# Designing a nanobody against a HicB family antitoxin

The target is a type II toxin-antitoxin system HicB family antitoxin from Pseudomonadota.

Target sequence: MFDYPVTLTPDDGSVLVTFADVPEAITFGINEEDALSKAVDALETGLSFYVDAGKPLPLASQAATGQKTVRPSALELPRLNAYQALTEQGVK

Starting nanobody, numbered sequentially along the chain: EVQLLESGGGLVQPGGSLRLSCAASGRTSSKMAIGWFRQAPGKGREFVATILWSGGITYYGDSVKGRFTISRDNSKNTAYLQMNSLRAEDTAVYYCAAEEPVISLVMFEDRVDYWGQGTQVTVSS

Nothing here is measured in a lab: every structure and every effect on binding is a model's prediction.

## CDR3 and the target's helical face

Trial 1. What happens with F108R, in the binder's CDR3?

Result: The swap is expected to help. The starting nanobody has no reliable placement on the target, whereas R108 rests against the target's T45, hydrogen-bonds to S48 and forms a salt bridge with D52. A flexible, charged side chain may suit this partly polar surface better than a phenyl ring. R108 is carried forward.

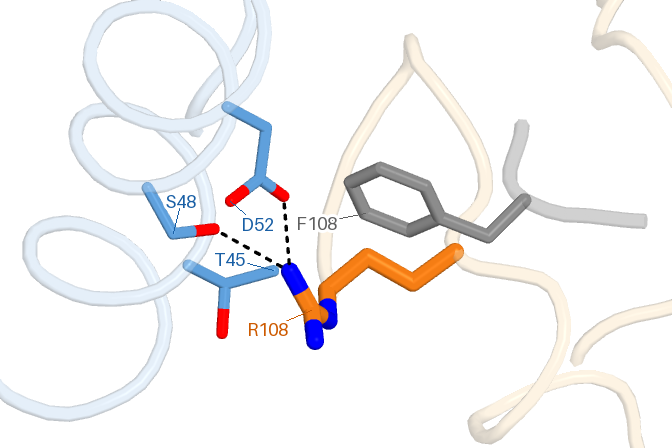
F108R beside target T45, S48 and D52, with the old side chain gray, the new one orange and target residues blue. Here and below, any dashes link polar atoms that lie close in one sampled model; the text counts only contacts that most of the models share.

Trial 2. How does I103K, earlier in the same loop, fare?

Result: It ranks worse. I103 lies against the target's D41 and A42, and with lysine the model no longer settles on a pose. Despite the nearby aspartate, this spot seems to favor hydrophobic bulk over positive charge. I103 stays.

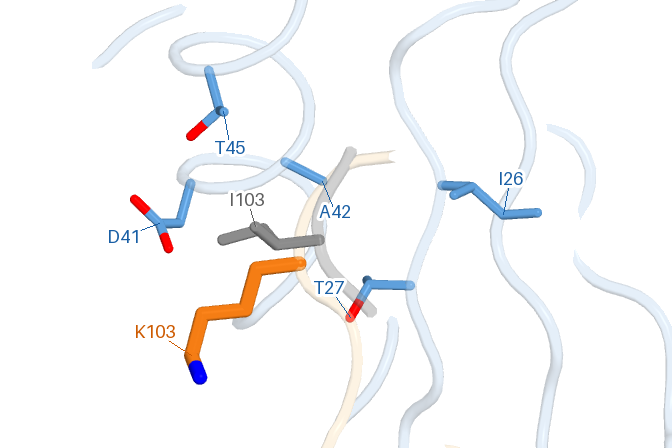
I103K with target I26, D41, A42 and T45.

Trial 3. What does V106R do in CDR3?

Result: Predicted affinity increases. Arginine touches the same target residues as valine, E24 and F49. Elsewhere, the binder's S104 and R108 now also meet F49, and its S54 hydrogen-bonds to the target's D11. Positive charge near E24 may contribute, though no salt bridge appears. R106 is kept.

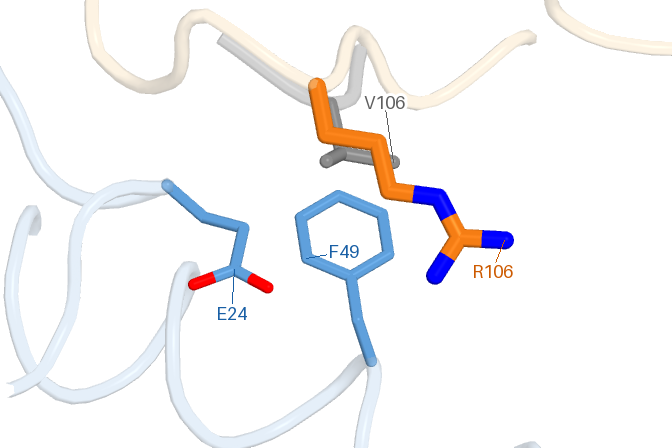
V106R next to target E24 and F49.

Trial 4. What about P101D/R106K, both in CDR3?

Result: The pair is predicted to be harmless, but brings no gain. Position 101 has no lasting target contact in either form. K106 keeps the target's F49 but leaves E24, and the binder's R111 loses its salt bridge to target D41. Lysine may be an adequate stand-in for arginine here. Neither swap is adopted.

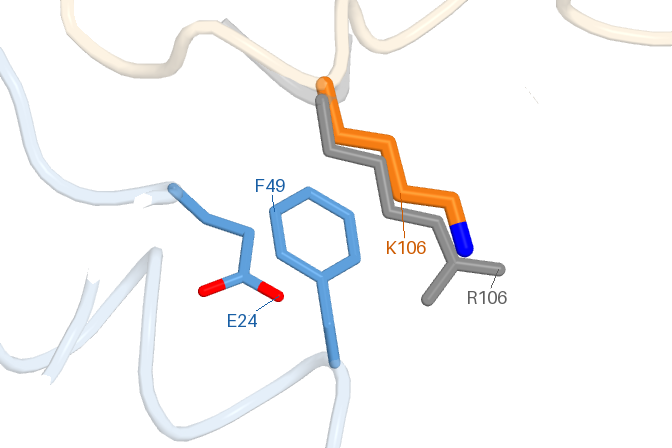
R106K with target E24 and F49.

## CDR3 and CDR2 around target E24

Trial 5. How does the CDR3 trio S104R/L105Y/R106G perform?

Result: It ranks far worse. In the best design so far, S104 hydrogen-bonds to the backbone of target E24 and touches F49. L105 pairs its backbone with that of E24 and leans on I26, while R106 covers E24 and F49. The variant has no dependable pose. Larger side chains may crowd this stretch while glycine strips away packing, but the blame cannot be divided. All three are dropped.

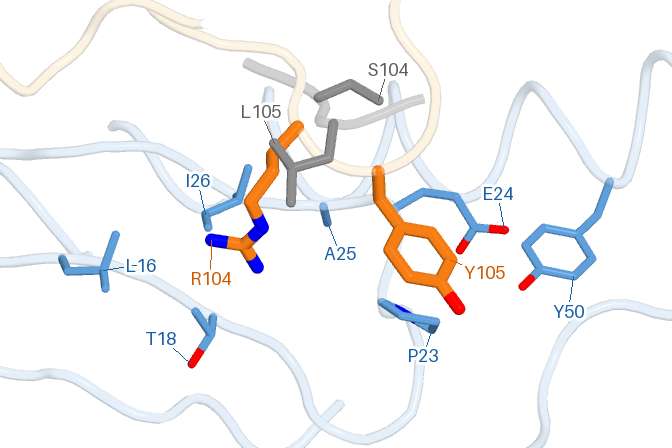
L105Y and S104R laid onto the earlier design's pose, near target P23, E24, A25 and I26.

Trial 6. What comes of Y59G/S104R, spanning CDR2 and CDR3?

Result: The pair is expected to hurt badly. The binder's Y59 both packs against and hydrogen-bonds to target E24, which a glycine side chain cannot do, and the model again cannot place the nanobody with confidence. S104R is shared with the previous trial, suggesting that arginine fits poorly there, though it is never tested alone. Y59 and S104 remain.

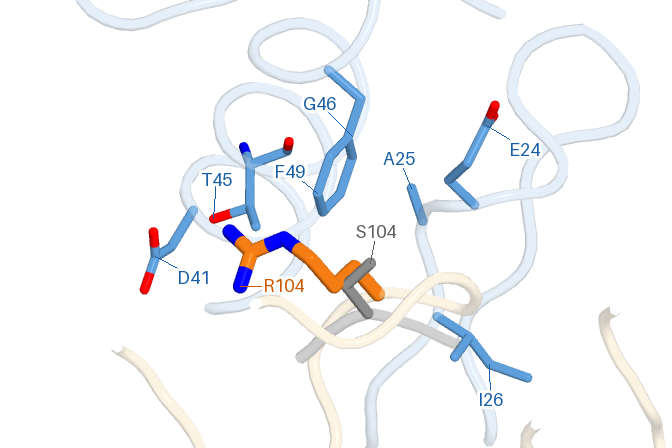
S104R laid onto the earlier design's pose, among target E24, I26, T45 and F49.

## CDR2, CDR3 and the target's strands

Trial 7. Where does S54R/R111V, in CDR2 and CDR3, lead?

Result: The modelled interaction gets weaker. Position 54 trades a hydrogen bond to target D11 for packing and a salt bridge with D12. V111 replaces neither R111's salt bridge to target D41 nor its hydrogen bond to T45. Those losses may outweigh the new charge pair, although either swap could be responsible. Both are set aside.

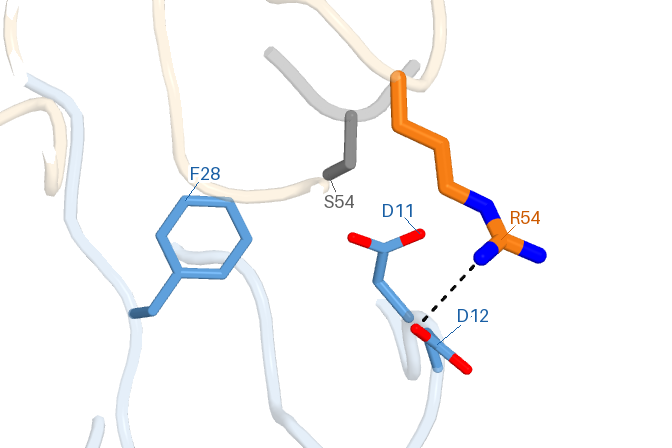
S54R near target D11, D12 and F28.

Trial 8. What is the effect of G55R/I57Y in CDR2?

Result: The design ranks better. Where glycine made no stable contact, R55 hydrogen-bonds to the backbone of target P10, forms a salt bridge with D11 and lies on L16. I57 only grazed target L16 and I26, but Y57 sits against I26. The binder's S54 lets go of D11, and its S104 of F49. Longer side chains plausibly bridge a gap to the strands, and both swaps are carried forward.

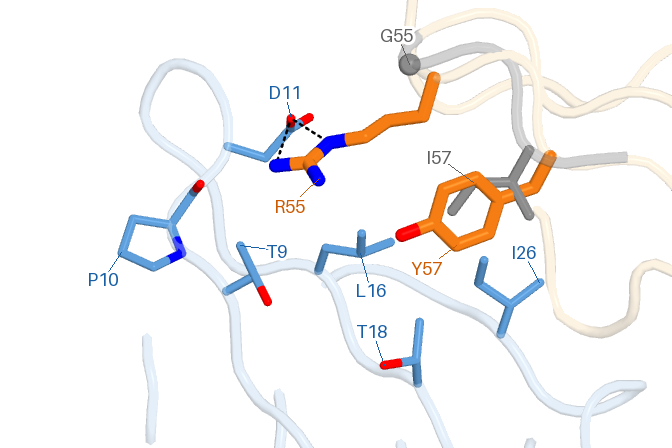
G55R and I57Y facing target P10, D11, L16, T18 and I26.

Trial 9. How does R55P/S104D, across the same two loops, turn out?

Result: Predicted affinity decreases. P55 still touches target L16 but gives up the bonds to P10 and D11. D104 hydrogen-bonds to the backbone of target G46 instead of E24, and presses on E24 and T45. Some contacts form elsewhere, but the binder's Y59 loses its hydrogen bond to E24, and its I103 leaves D41 and A42. Losing arginine, or adding an acid beside E24, could each be costly. Neither swap is kept.

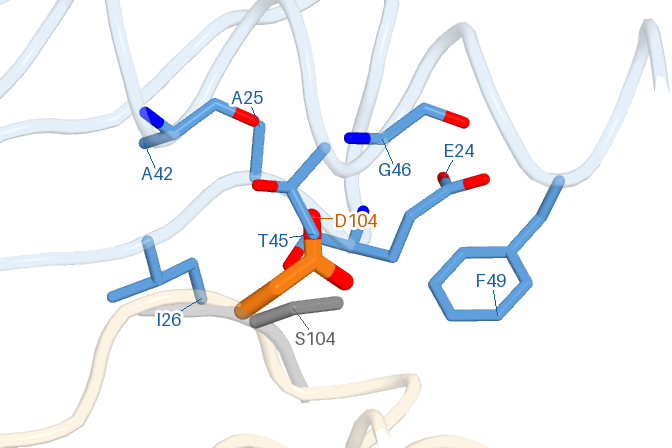
S104D among target E24, T45, G46 and F49.

Trial 10. What follows from P101D/V102I in CDR3?

Result: This pair is predicted to be helpful. D101 stays clear of the target. Like valine, I102 packs against target I26 and F28 and hydrogen-bonds to T27 through its backbone. The binder's Y57 gains target T18, while R108 leaves T45 and R111 loses its salt bridge with D41. Isoleucine may fill the hydrophobic patch more fully, but the contacts do not clearly explain the gain, and neither swap is isolated. Both are retained.

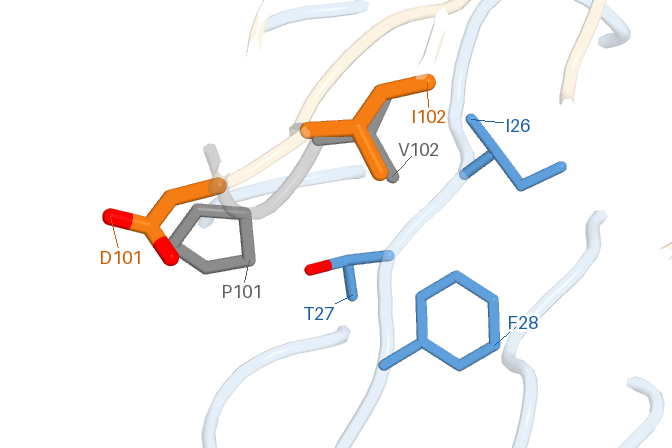
V102I and P101D, with target I26, T27 and F28.

Trial 11. What does I103V change in CDR3?

Result: The swap is expected to hurt. I103 spans target D41, A42 and T45, while valine reaches only A42 and T45. A backbone hydrogen bond to target I26 appears and the binder's R111 regains D41, apparently without compensating. Together with the lysine trial, this suggests a need for a hydrophobic side chain of sufficient length. Isoleucine stays.

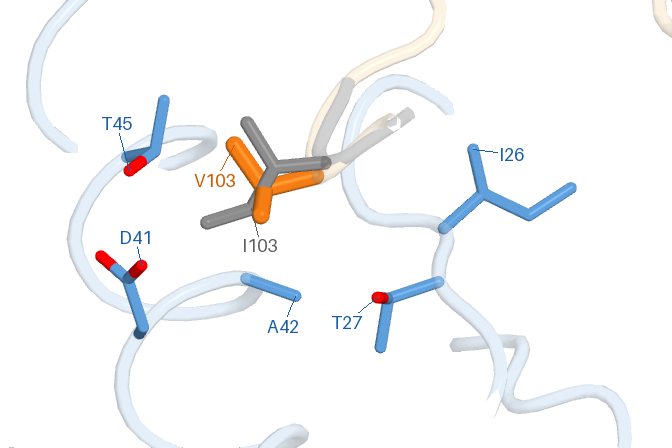
I103V beside target I26, D41, A42 and T45.

Trial 12. And L105H, two positions along?

Result: The modelled interaction gets much weaker. Histidine preserves the backbone bond to target E24 and the contact with I26, and adds packing on E24. In CDR2, however, Y57 comes away from target T18 and I26, and R55 loses its bond to P10 while settling against D11. A polar ring in place of leucine may disturb how the two loops share I26. L105 is left in place.

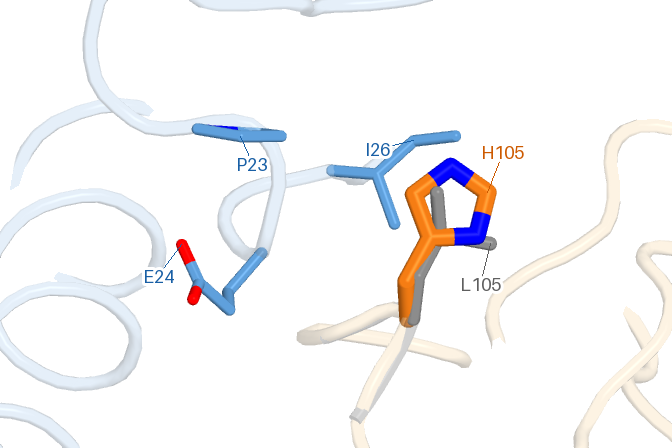
L105H with target P23, E24 and I26.

## CDR1 and the base of CDR3

Trial 13. Does I34M/E99D, in CDR1 and CDR3, make a difference?

Result: The design ranks about the same. Neither position holds a contact with the target before or after, consistent with conservative swaps having little effect there. They are not carried forward.

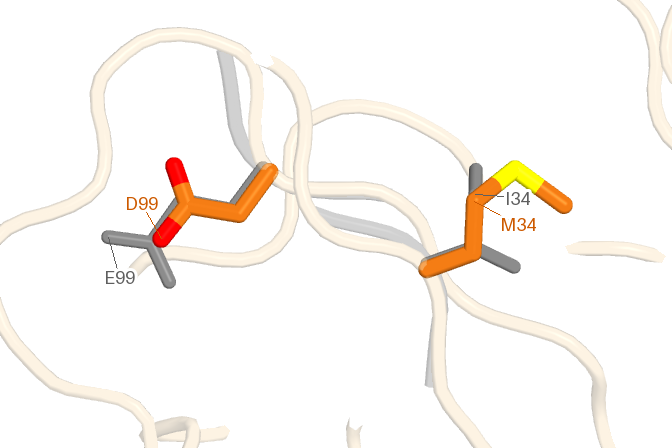
I34M and E99D, with no target residue close enough to draw.

Trial 14. What about M32L, in CDR1?

Result: Predicted affinity is essentially unchanged. One hydrophobic side chain replaces another, and neither engages the target consistently. M32 stays.

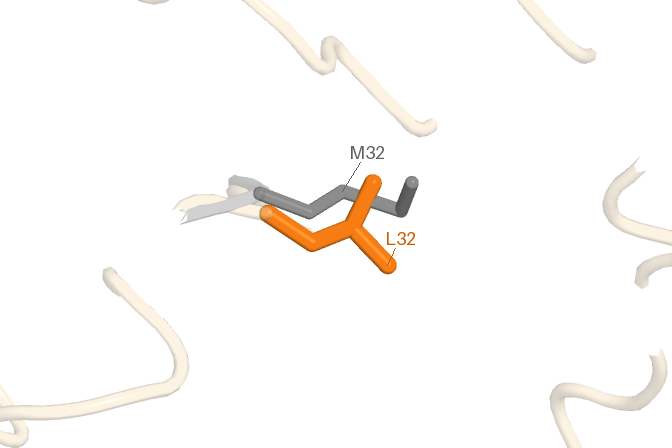
M32L, with no target residue near enough to show.

## CDR2 and CDR3 across the interface

Trial 15. How does W53L/S54G/R108E, in CDR2 and CDR3, compare?

Result: The combination is expected to help. Position 53 has no persistent target contact either way, and G54 gives up the hydrogen bond to target D11 that S54 had regained. E108 rests on target F49 just as R108 did, while the binder's I102 leaves F28. These contacts do not explain the improvement, but evidently position 108 need not be positive. All three swaps are kept.

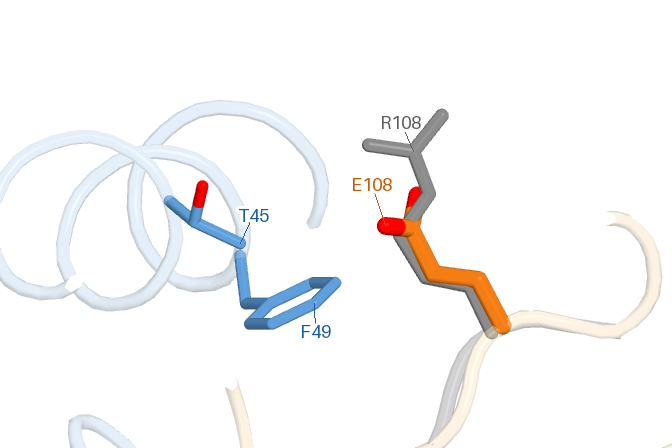
R108E near target T45 and F49.

Trial 16. What happens with L52Y/S104G, again in CDR2 and CDR3?

Result: It ranks far worse. The binder's L52 lies against target F28, while S104 hydrogen-bonds to the backbones of target E24 and I26 and touches F49. After the swaps, no trustworthy pose emerges. Tyrosine may be too bulky beside F28, or glycine may loosen CDR3 and remove a useful hydroxyl. Both are discarded.

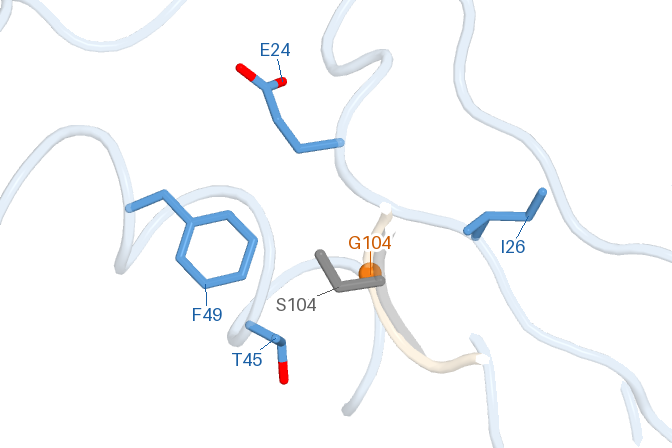
S104G with target E24, I26, T45 and F49.

Trial 17. What does R55I/Y57W do in CDR2?

Result: The pair is predicted to be harmful. W57 covers target T18 and I26 as tyrosine did. I55 merely brushes target D11, L16 and I26, without arginine's salt bridge or its hydrogen bond to P10. As with proline, losing those polar links is a plausible cause, though tryptophan may contribute. R55 and Y57 stay.

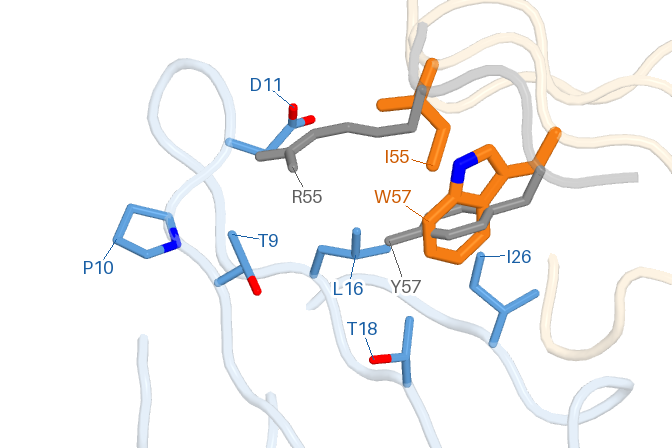
Y57W and R55I facing target P10, D11, L16, T18 and I26.

## What the target wants from a binder

The best design overall comes from trial 15 and carries W53L/S54G/G55R/I57Y/P101D/V102I/V106R/F108E. It ranks far better than the start and has a confidently predicted interface.

Final sequence: EVQLLESGGGLVQPGGSLRLSCAASGRTSSKMAIGWFRQAPGKGREFVATILLGRGYTYYGDSVKGRFTISRDNSKNTAYLQMNSLRAEDTAVYYCAAEEDIISLRMEEDRVDYWGQGTQVTVSS

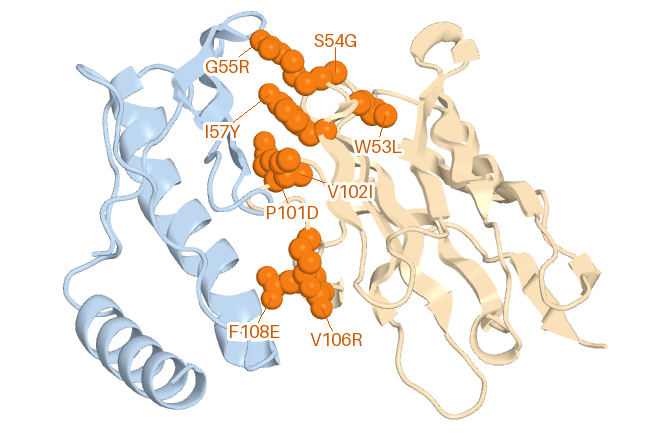
The final complex, with the target pale blue, the binder pale orange and side chains that differ from the start as orange spheres.

The predictions favor a CDR3 whose residues 102 to 105 make backbone hydrogen bonds along target E24, I26 and T27. They favor aliphatic side chains here: I102 and L105 against target I26, and I103 against D41 and A42. Serine appears to suit binder position 104, although its replacements always come with other swaps. Long, charged side chains at 106 and 108 lie against target F49, with a positive one preferred at 106 and either sign workable at 108.

In CDR2, the models favor arginine at 55 for target P10, D11 and L16, tyrosine at 57 for T18 and I26, and tyrosine at 59 for E24. The binder's L52 and K31 meet target F28, K31 also hydrogen-bonds to S14, and framework D62 forms a salt bridge with the target's K55.

The predictions argue against lysine or valine at binder position 103 and histidine at 105. They also disfavor combinations that replace S104 or R55, or that disturb L52 or Y59. Conservative swaps at 32, 34 and 99 offer no expected gain.